The target is an EthD domain-containing protein from Talaromyces, possibly a single domain of the full protein. Its site combines a helical stretch carrying both acidic and basic side chains with a hydrophobic patch formed largely by strands.

Target sequence: MPIQGLIIAYRKPGLSPAEFQTHYENNHVPILQRLAGDDFFLSHQRFYLSRGDGVPTPATIVLGGDQDFDYDALTIVTFKDKEHMDRFNAKTGSPEARQEIEADEERFVDRSKLKIVLFGDVKETVNEKV

Starting antibody Fv: VH: EVQLVESGGGLVQPGGSLRLSCAASGFTISSYEMSWVRQAPGKGLEWVSVIYSDGDTFYADSVKGRFTISRHNSKNTLYLQMNSLRAEDTAVYYCARDEEAMDVWGQGTTVTVSS VL: DIVMTQSPSFLSASVGDRVTITCRASQGGMFLLVAWYQQKPGKAPKLLIYANNRLESGVPSRFSGSGSGTEFTLTISSLQPEDFATYYCQQELSIPLITFGQGTKLEIK

Backbone model:
């Protein structure tokens, strides 16, 4: 059974949304890929909030309030199975690997707010029309 | 009924060898992670080794190079070959099945390493 | 390596008490999950809780797990006579080490 999780990330105070995204894409993900090697996630999808112009840079909210969408990215990750997740954790969980990962997070993430949760059932309905 | 039964423990001199067996029933061992966990007299639990469903193996540093985990799928049996035994290897050795955690344990087999 | 440190190492309590046992990881992993085991003298460990807060089948509902990151808690809401045992937390990483906490001995009184 695939294991899927959600990572909720908040930009480091003082960064713009663009700086946060650039670091995540160009620095952080490559660090994870290098450290995990063949045991990297099957998928690591990053969803960045759509934002309007100006300062501050508010999210484009369709329904709800600002406090409901105070994060900067949602990341959906997928492991093939528990053994894959274990190997990922082993490669990225050594003291040296964690020090490198956490040091990089301190450059672009407010780590005090970082949240991770696993999904249970994942259900999908697709439009079968052409 | 899901069950694990260890055997092969005994008294051995330092530098000696033993082979532990863990017979599984009620499930197929090659479909799961299988581990050896030991407990020295009066001490806590210490993980020793794991074999993954794909056959990959890993070892605690304290036993690396001396112990070999293996399995025989048609016999549905897990093994731990222990070489170059030391006094600090004295313990009860459990085998355990890992589904999402170690959900099935055997009753253990005792290994005593003494001159 | 992740070192799992339990507190307290020894706990004396009465039947009916609410008890908490804490397990602290020396460093957090991105997907660090914790299991809890009960062990009685001369017996193999028994799984109680896995994935931080999931109750194993057949385990009484008075047992619960909580926590995330580096700090995890096993709670027994109302102690029963059969709950006096040693409790171990275990981080569920397979490598570089699956590690257990040092244990918490829970005794009557």
């Amino acid at each position: 059974m695939p294991i899927q999780g959600l990572i909720i990330a908040y930009r480091k105070p003082g960064l713009s949304p663009a700086e946060f995204q650039t670091h995540y894409e160009n620095n952080h993900v490559p660090i994870l890929q290098r450290l995990a090697g063949d045991d990297f996630f099957l998928s690591h999808q990053r969803f960045y909030l759509s934002r309007g112009d100006g300062v501050p840079t508010p999210a484009t909210i369709v329904l709800g309030g600002d406090q409901d969408f105070d994060y900067d990215a949602l990341t959906i990750v997928t492991f093939k199975d528990k053994e894959h997740m274990d190997r990922f954790n082993a490669k990225t969980g050594s003291p040296e690997a964690r020090q490198e990962i956490e040091a990089d997070e301190e450059r672009f993430v407010d780590r005090s707010k970082l949240k991770i949760v696993l999904f249970g059932d994942v259900k999908e309905t697709v439009n079968e029309k052409v | 009924e899901v069950q694990l039964v260890e055997s092969g423990g005994g008294l051995v001199q330092p530098g000696g060898s033993l082979r532990l067996s863990c017979a599984a029933s009620g499930f197929t061992i090659s479909s799961y992670e299988m581990s050896w966990v030991r407990q020295a007299p009066g001490k806590g639990l210490e993980w020793v080794s794991v074999i993954y469903s794909d056959g990959d193996t890993f070892y605690a540093d304290s036993v690396k190079g001396r112990f070999t985990i293996s399995r025989h799928n048609s016999k549905n049996t897990l093994y731990l070959q222990m070489n170059s035994l030391r006094a600090e290897d004295t313990a009860v050795y459990y085998c355990a099945r890992d589904e999402e955690a170690m959900d099935v344990w055997g009753q253990g087999t005792t290994v005593t390493v003494s001159s | 390596d992740i070192v799992m440190t339990q507190s307290p190492s020894f706990l004396s309590a009465s039947v009916g008490d609410r008890v908490t046992i804490t397990c602290r990881a020396s460093q957090g992993g991105m997907f660090l999950l914790v299991a809890w085991y009960q062990q009685k003298p001369g017996k193999a460990p028994k799984l109680l809780i896995y994935a931080n807060n999931r109750l194993e089948s057949g385990v009484p509902s008075r047992f619960s797990g909580s926590g995330s990151g580096t700090e995890f808690t096993l709670t027994i809401s109302s102690l029963q006579p059969e709950d006096f045992a040693t409790y171990y937390c275990q981080q569920e990483l397979s490598i570089p080490l699956i590690t257990f906490g040092q244990g918490t001995k829970l005794e009557i009184k």

All structures and binding effects here are inferred by computation, not observed in experiments. Antibody residues are marked HC (heavy chain) or LC (light chain) and numbered sequentially along each chain; unmarked residues are the target's. Each mutant is compared with the parent sequence, the best design up to that point.

## Mutant 1: HC Y52F, HC F58Y

Two CDR-H2 aromatics trade identities. HC Y52 lies against the helical residues E83 and R87, while HC F58 has no stable contact. Predicted affinity is higher, and both edits enter the parent sequence. HC F52 adds D86 to its contacts and HC Y58 reaches A90, although HC E33 loses a salt bridge to K82. Broader coverage of the helix may explain the gain, but neither edit can be credited alone.

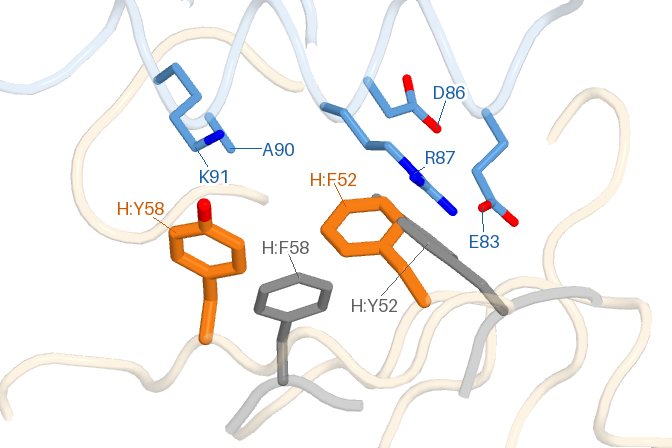
HC Y52F and HC F58Y near E83, D86, R87, A90 and K91, with old side chains gray, new ones orange and target residues blue. In every panel, a dashed line is a polar contact in that particular model; the description keeps to bonds found in a majority of the models.

## Mutant 2: HC S53E

Glutamate replaces a CDR-H2 serine that forms backbone and side-chain hydrogen bonds with E83. This mutant is inferior by the score. The bonds disappear and the new carboxylate sits near D81 and E83, probably exchanging a good polar fit for repulsion.

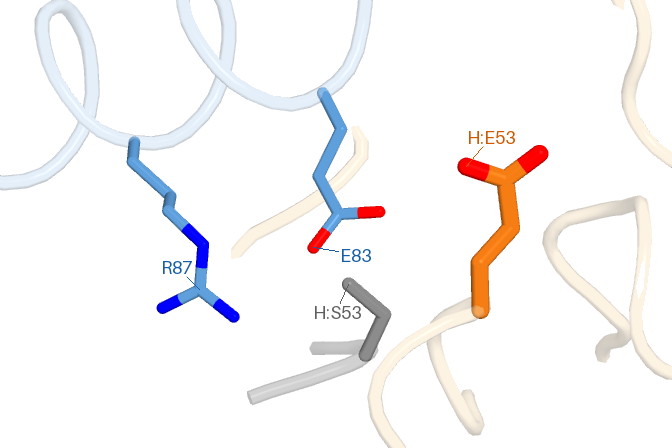
HC S53E beside target E83 and R87.

## Mutant 3: HC E33M

HC E33, in CDR-H1, makes a backbone hydrogen bond with E83 and rests against D86, close to both negative charges. With methionine here, predicted affinity is essentially unchanged, so the parent sequence stays. Methionine contacts both acids, while HC Y58 leaves A90. Relief from repulsion may be offset by the lost interactions.

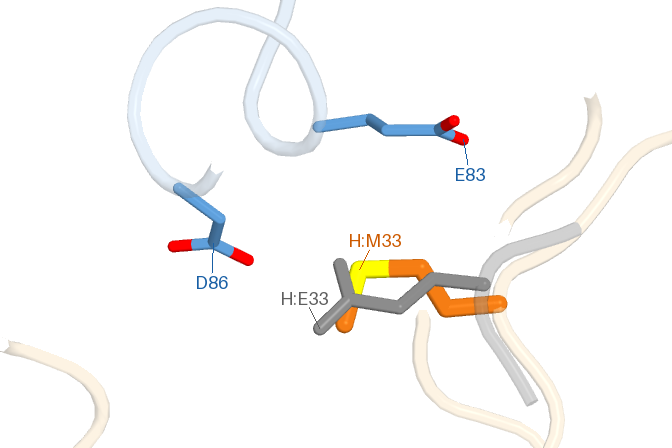
HC E33M beside target E83 and D86.

## Mutant 4: HC Y58S

This edit removes the CDR-H2 ring that covers A90. Predicted affinity is lower. Serine finds no lasting contact, HC E33 and HC F52 lose their packing with D86, and LC L97 leaves A90. The large ring may therefore help seat its neighbours on the helix.

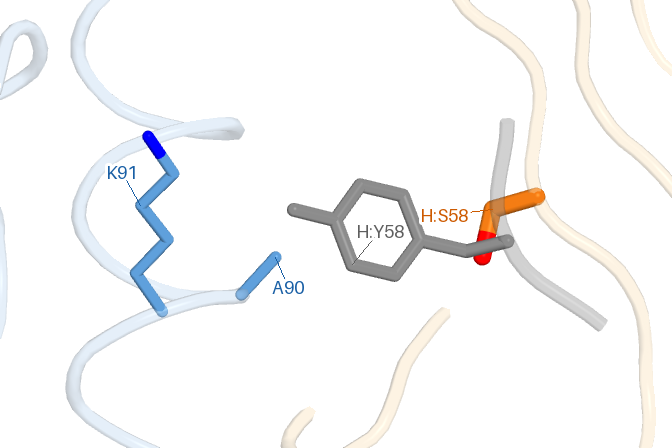
HC Y58S near target A90 and K91.

## Mutant 5: HC Y32H, HC E33T

Adjacent CDR-H1 residues change: HC Y32 only grazes E83, whereas HC E33 engages E83 and D86. The pair is about level with the parent sequence and is not kept. Histidine remains peripheral and threonine hydrogen-bonds to E83. Elsewhere, gains and losses may cancel: LC F31 gains a backbone hydrogen bond with N89, but HC D98 loses its salt bridge to K82.

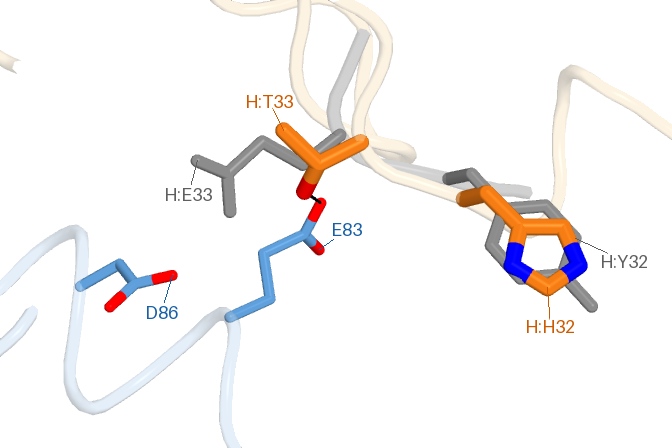
HC Y32H and HC E33T near target E83 and D86.

## Mutant 6: HC F52L, LC E92D

Leucine replaces the ring spanning E83, D86 and R87, and aspartate shortens a CDR-L3 glutamate salt-bridged to K82. Predicted affinity is far lower. HC L52 retains only R87, and LC D92 has no stable partner. Reduced helix coverage, the broken salt bridge or both could be responsible.

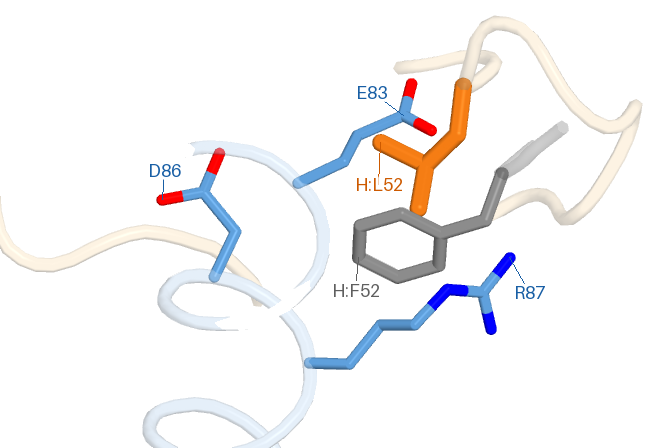
HC F52L beside target E83, D86 and R87.

## Mutant 7: LC F31E, LC E92S

Glutamate replaces LC F31, whose ring extends from CDR-L1 to F41, V77, F79, M85, F88 and I116. Serine replaces LC E92, the partner of K82. By the score, the mutant is about equal to the parent sequence, which stays. LC E31 makes no persistent contact, and LC S92 merely brushes D86 and N89. The contacts do not explain why such losses cost so little.

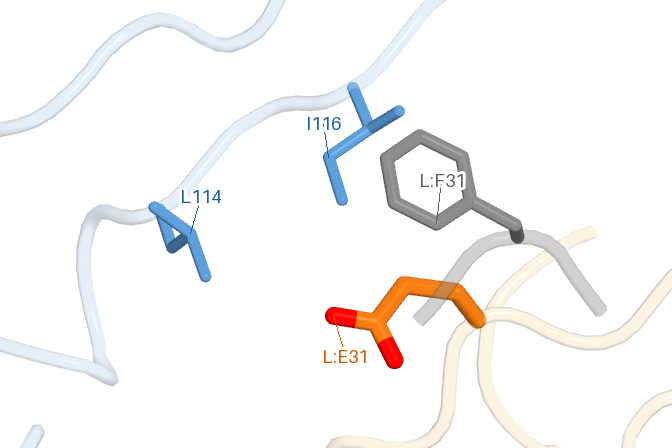
LC F31E near target L114 and I116, with the old binder overlaid on the new pose.

## Mutant 8: LC Q27K

Lysine replaces a CDR-L1 glutamine in faint contact with R98 and E102. The mutant is superior by the score and becomes the parent sequence. Lysine has no steady partner, though HC F52 now also reaches A90. A small shift in pose might contribute, but the local contacts offer no explanation.

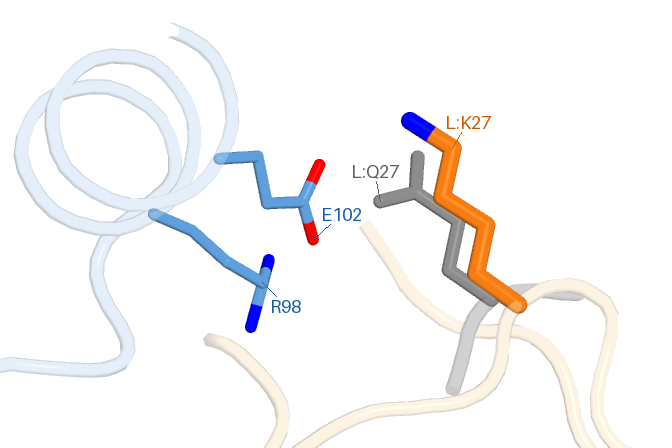
LC Q27K near target R98 and E102.

## Mutant 9: HC S53D, LC L33I

The serine hydrogen-bonded to E83 becomes aspartate, and a CDR-L1 leucine resting on the strand residue L118 becomes isoleucine. The result is far inferior by the score. No reliable binding arrangement emerges, so new contacts are unknown. Repulsion from E83 would agree with HC S53E, although the isoleucine could also contribute.

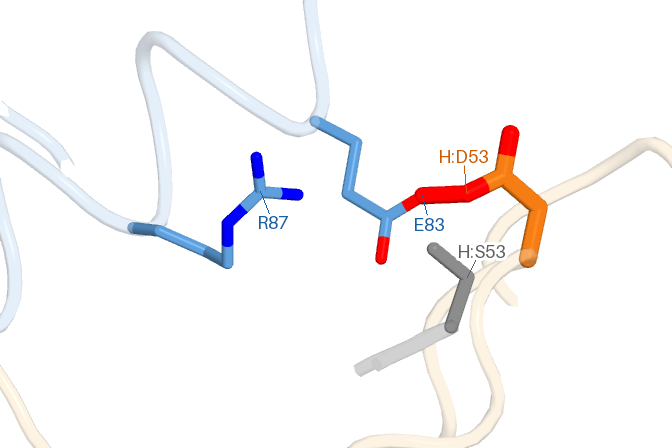
HC S53D with target E83 and R87.

## Mutant 10: LC L33M

The same leucine on L118 becomes methionine. Predicted affinity hardly moves, and leucine stays. The longer, more flexible side chain keeps L118 and adds M85, suggesting that either hydrophobic residue serves at this edge of the patch.

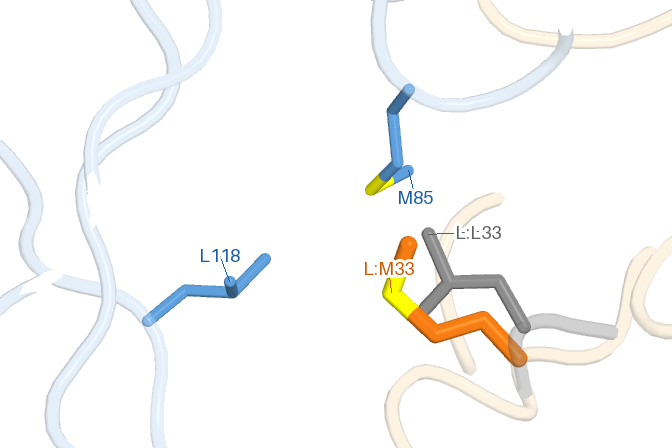
LC L33M beside target M85 and L118.

## Mutant 11: HC E33L, LC F31L

Leucines replace both the glutamate lying against E83 and D86 and the phenylalanine in the hydrophobic patch. Together they give lower predicted affinity. HC L33 still contacts both acids but lacks the backbone hydrogen bond, LC L31 loses hold of the patch, and HC F52 leaves A90. Since mutant 7 vacates the patch without a clear penalty, that loss alone is an uncertain explanation.

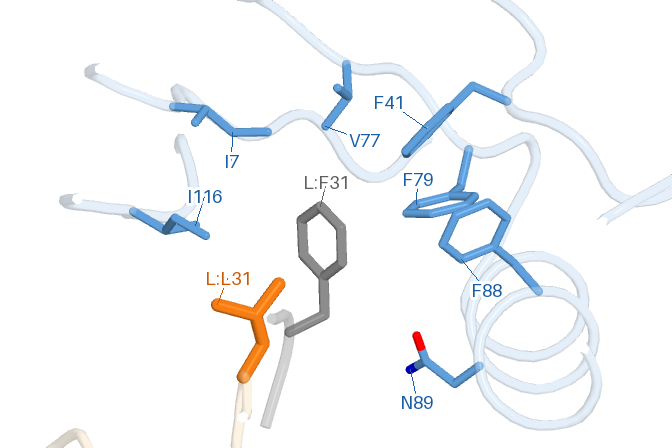
LC F31L with target I7, F41, V77, F79, F88, N89 and I116.

## Mutant 12: HC F52I, HC D56E

Both edits fall in CDR-H2, where HC F52 covers E83, D86, R87 and A90, and HC D56 lies near the similarly charged D39. Predicted affinity is much lower, and the complex cannot be modelled with confidence. As in mutant 6, an aliphatic side chain may be a poor substitute for the flat ring, but both mutants carry a second edit.

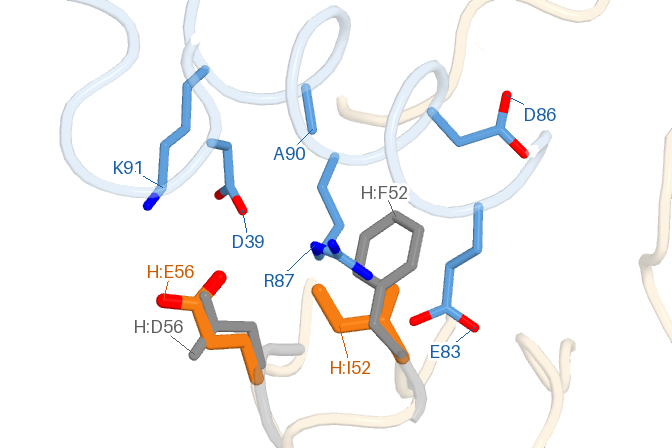
HC F52I and HC D56E overlaid on the parent sequence's pose, near target D39, E83, D86, R87 and A90.

## Mutant 13: LC E92S, LC L97S

Two CDR-L3 residues become serine. LC E92 pairs with K82 but also lies near D86, while LC L97 leans on A90. The mutant roughly ties with the parent sequence and is set aside. LC S92 only skims D86 and N89, and LC S97 skims R98. Removing repulsion from D86 may partly repay the lost contacts.

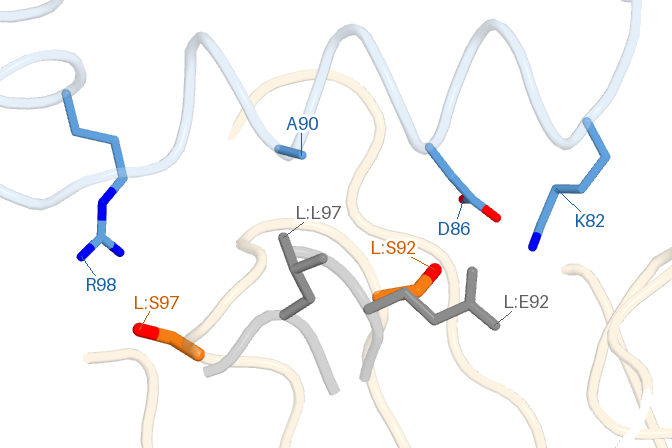
LC E92S and LC L97S near target K82, D86, A90 and R98.

## Mutant 14: HC Y32W

Tryptophan replaces the CDR-H1 tyrosine that grazes E83. There is no real change in predicted affinity, so tyrosine remains. LC I95 gains contact with A90, but the larger ring itself still scarcely meets E83, probably because this position lies at the rim of the interface.

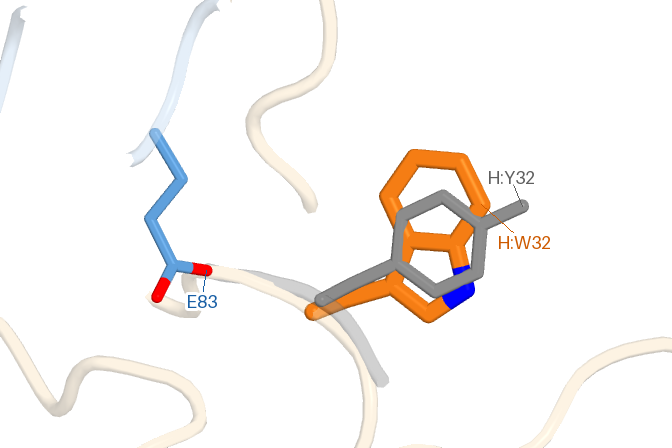
HC Y32W near target E83.

## Mutant 15: HC E100D

This edit shortens a CDR-H3 glutamate that has a backbone hydrogen bond with K82. The mutant is comparable by the score and is not carried forward. Aspartate keeps only a slight contact with K82, suggesting that the bond contributes little.

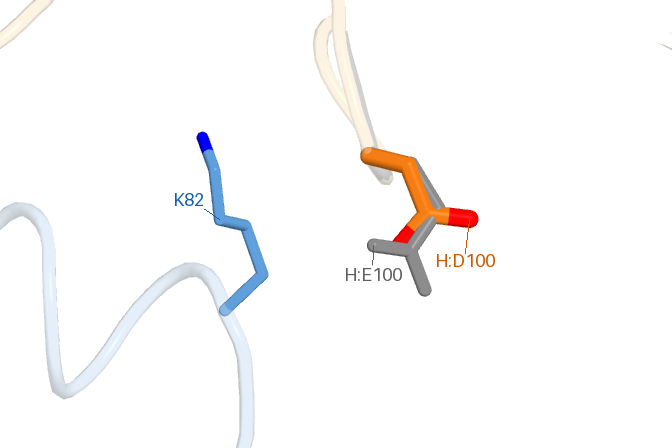
HC E100D near target K82.

## Mutant 16: LC F31W, LC I95N

Tryptophan replaces the ring touching F41, V77, F79, F88 and I116, and asparagine replaces a CDR-L3 isoleucine lying along G93, S94 and P95. Predicted affinity is higher, and both edits are kept. LC W31 retains those contacts and adds I7, M85 and L118. LC N95 keeps only P95, and HC E100 loses its bond with K82. Fuller occupation of the hydrophobic patch is a plausible reason, although neither edit is tested alone.

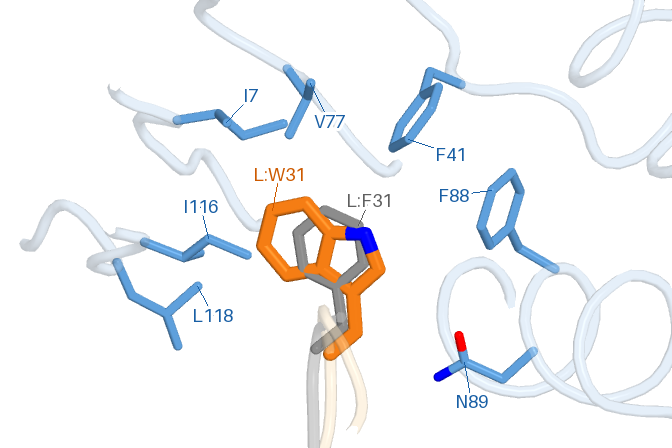
LC F31W among target I7, F41, V77, F88, N89, I116 and L118.

## The final design and what the target wants

Mutant 16 is the best design overall, with far higher predicted affinity than the start. It carries HC Y52F, HC F58Y, LC Q27K, LC F31W and LC I95N.

Final sequence: VH: EVQLVESGGGLVQPGGSLRLSCAASGFTISSYEMSWVRQAPGKGLEWVSVIFSDGDTYYADSVKGRFTISRHNSKNTLYLQMNSLRAEDTAVYYCARDEEAMDVWGQGTTVTVSS VL: DIVMTQSPSFLSASVGDRVTITCRASKGGMWLLVAWYQQKPGKAPKLLIYANNRLESGVPSRFSGSGSGTEFTLTISSLQPEDFATYYCQQELSNPLITFGQGTKLEIK

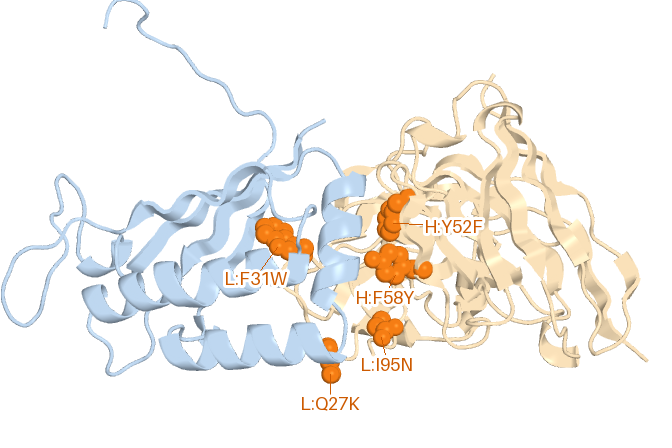
The final complex, with the target pale blue, the binder pale orange and side chains that differ from the start as orange spheres.

Along the helix, the predictions favor aromatic packing and a small hydrogen-bonding residue from CDR-H2: HC F52 across E83, D86 and R87, HC Y58 on A90, and HC S53 at E83. HC D54 adds a salt bridge to R87, whose value is untested.

At the hydrophobic patch, they favor the large ring of LC W31, flanked by LC M30 and LC L33. That preference is tentative, because tryptophan arrives together with LC N95 and one mutant gives up the patch at little cost. LC K27 is also favored, without an evident contact to explain it. HC positions 32, 33 and 100 tolerate some change, and the salt bridge from LC E92 appears dispensable.

The predictions argue against an acid at HC 53, shrinking HC 58 to serine and, judging from paired edits, replacing the ring at HC 52 with a branched aliphatic side chain.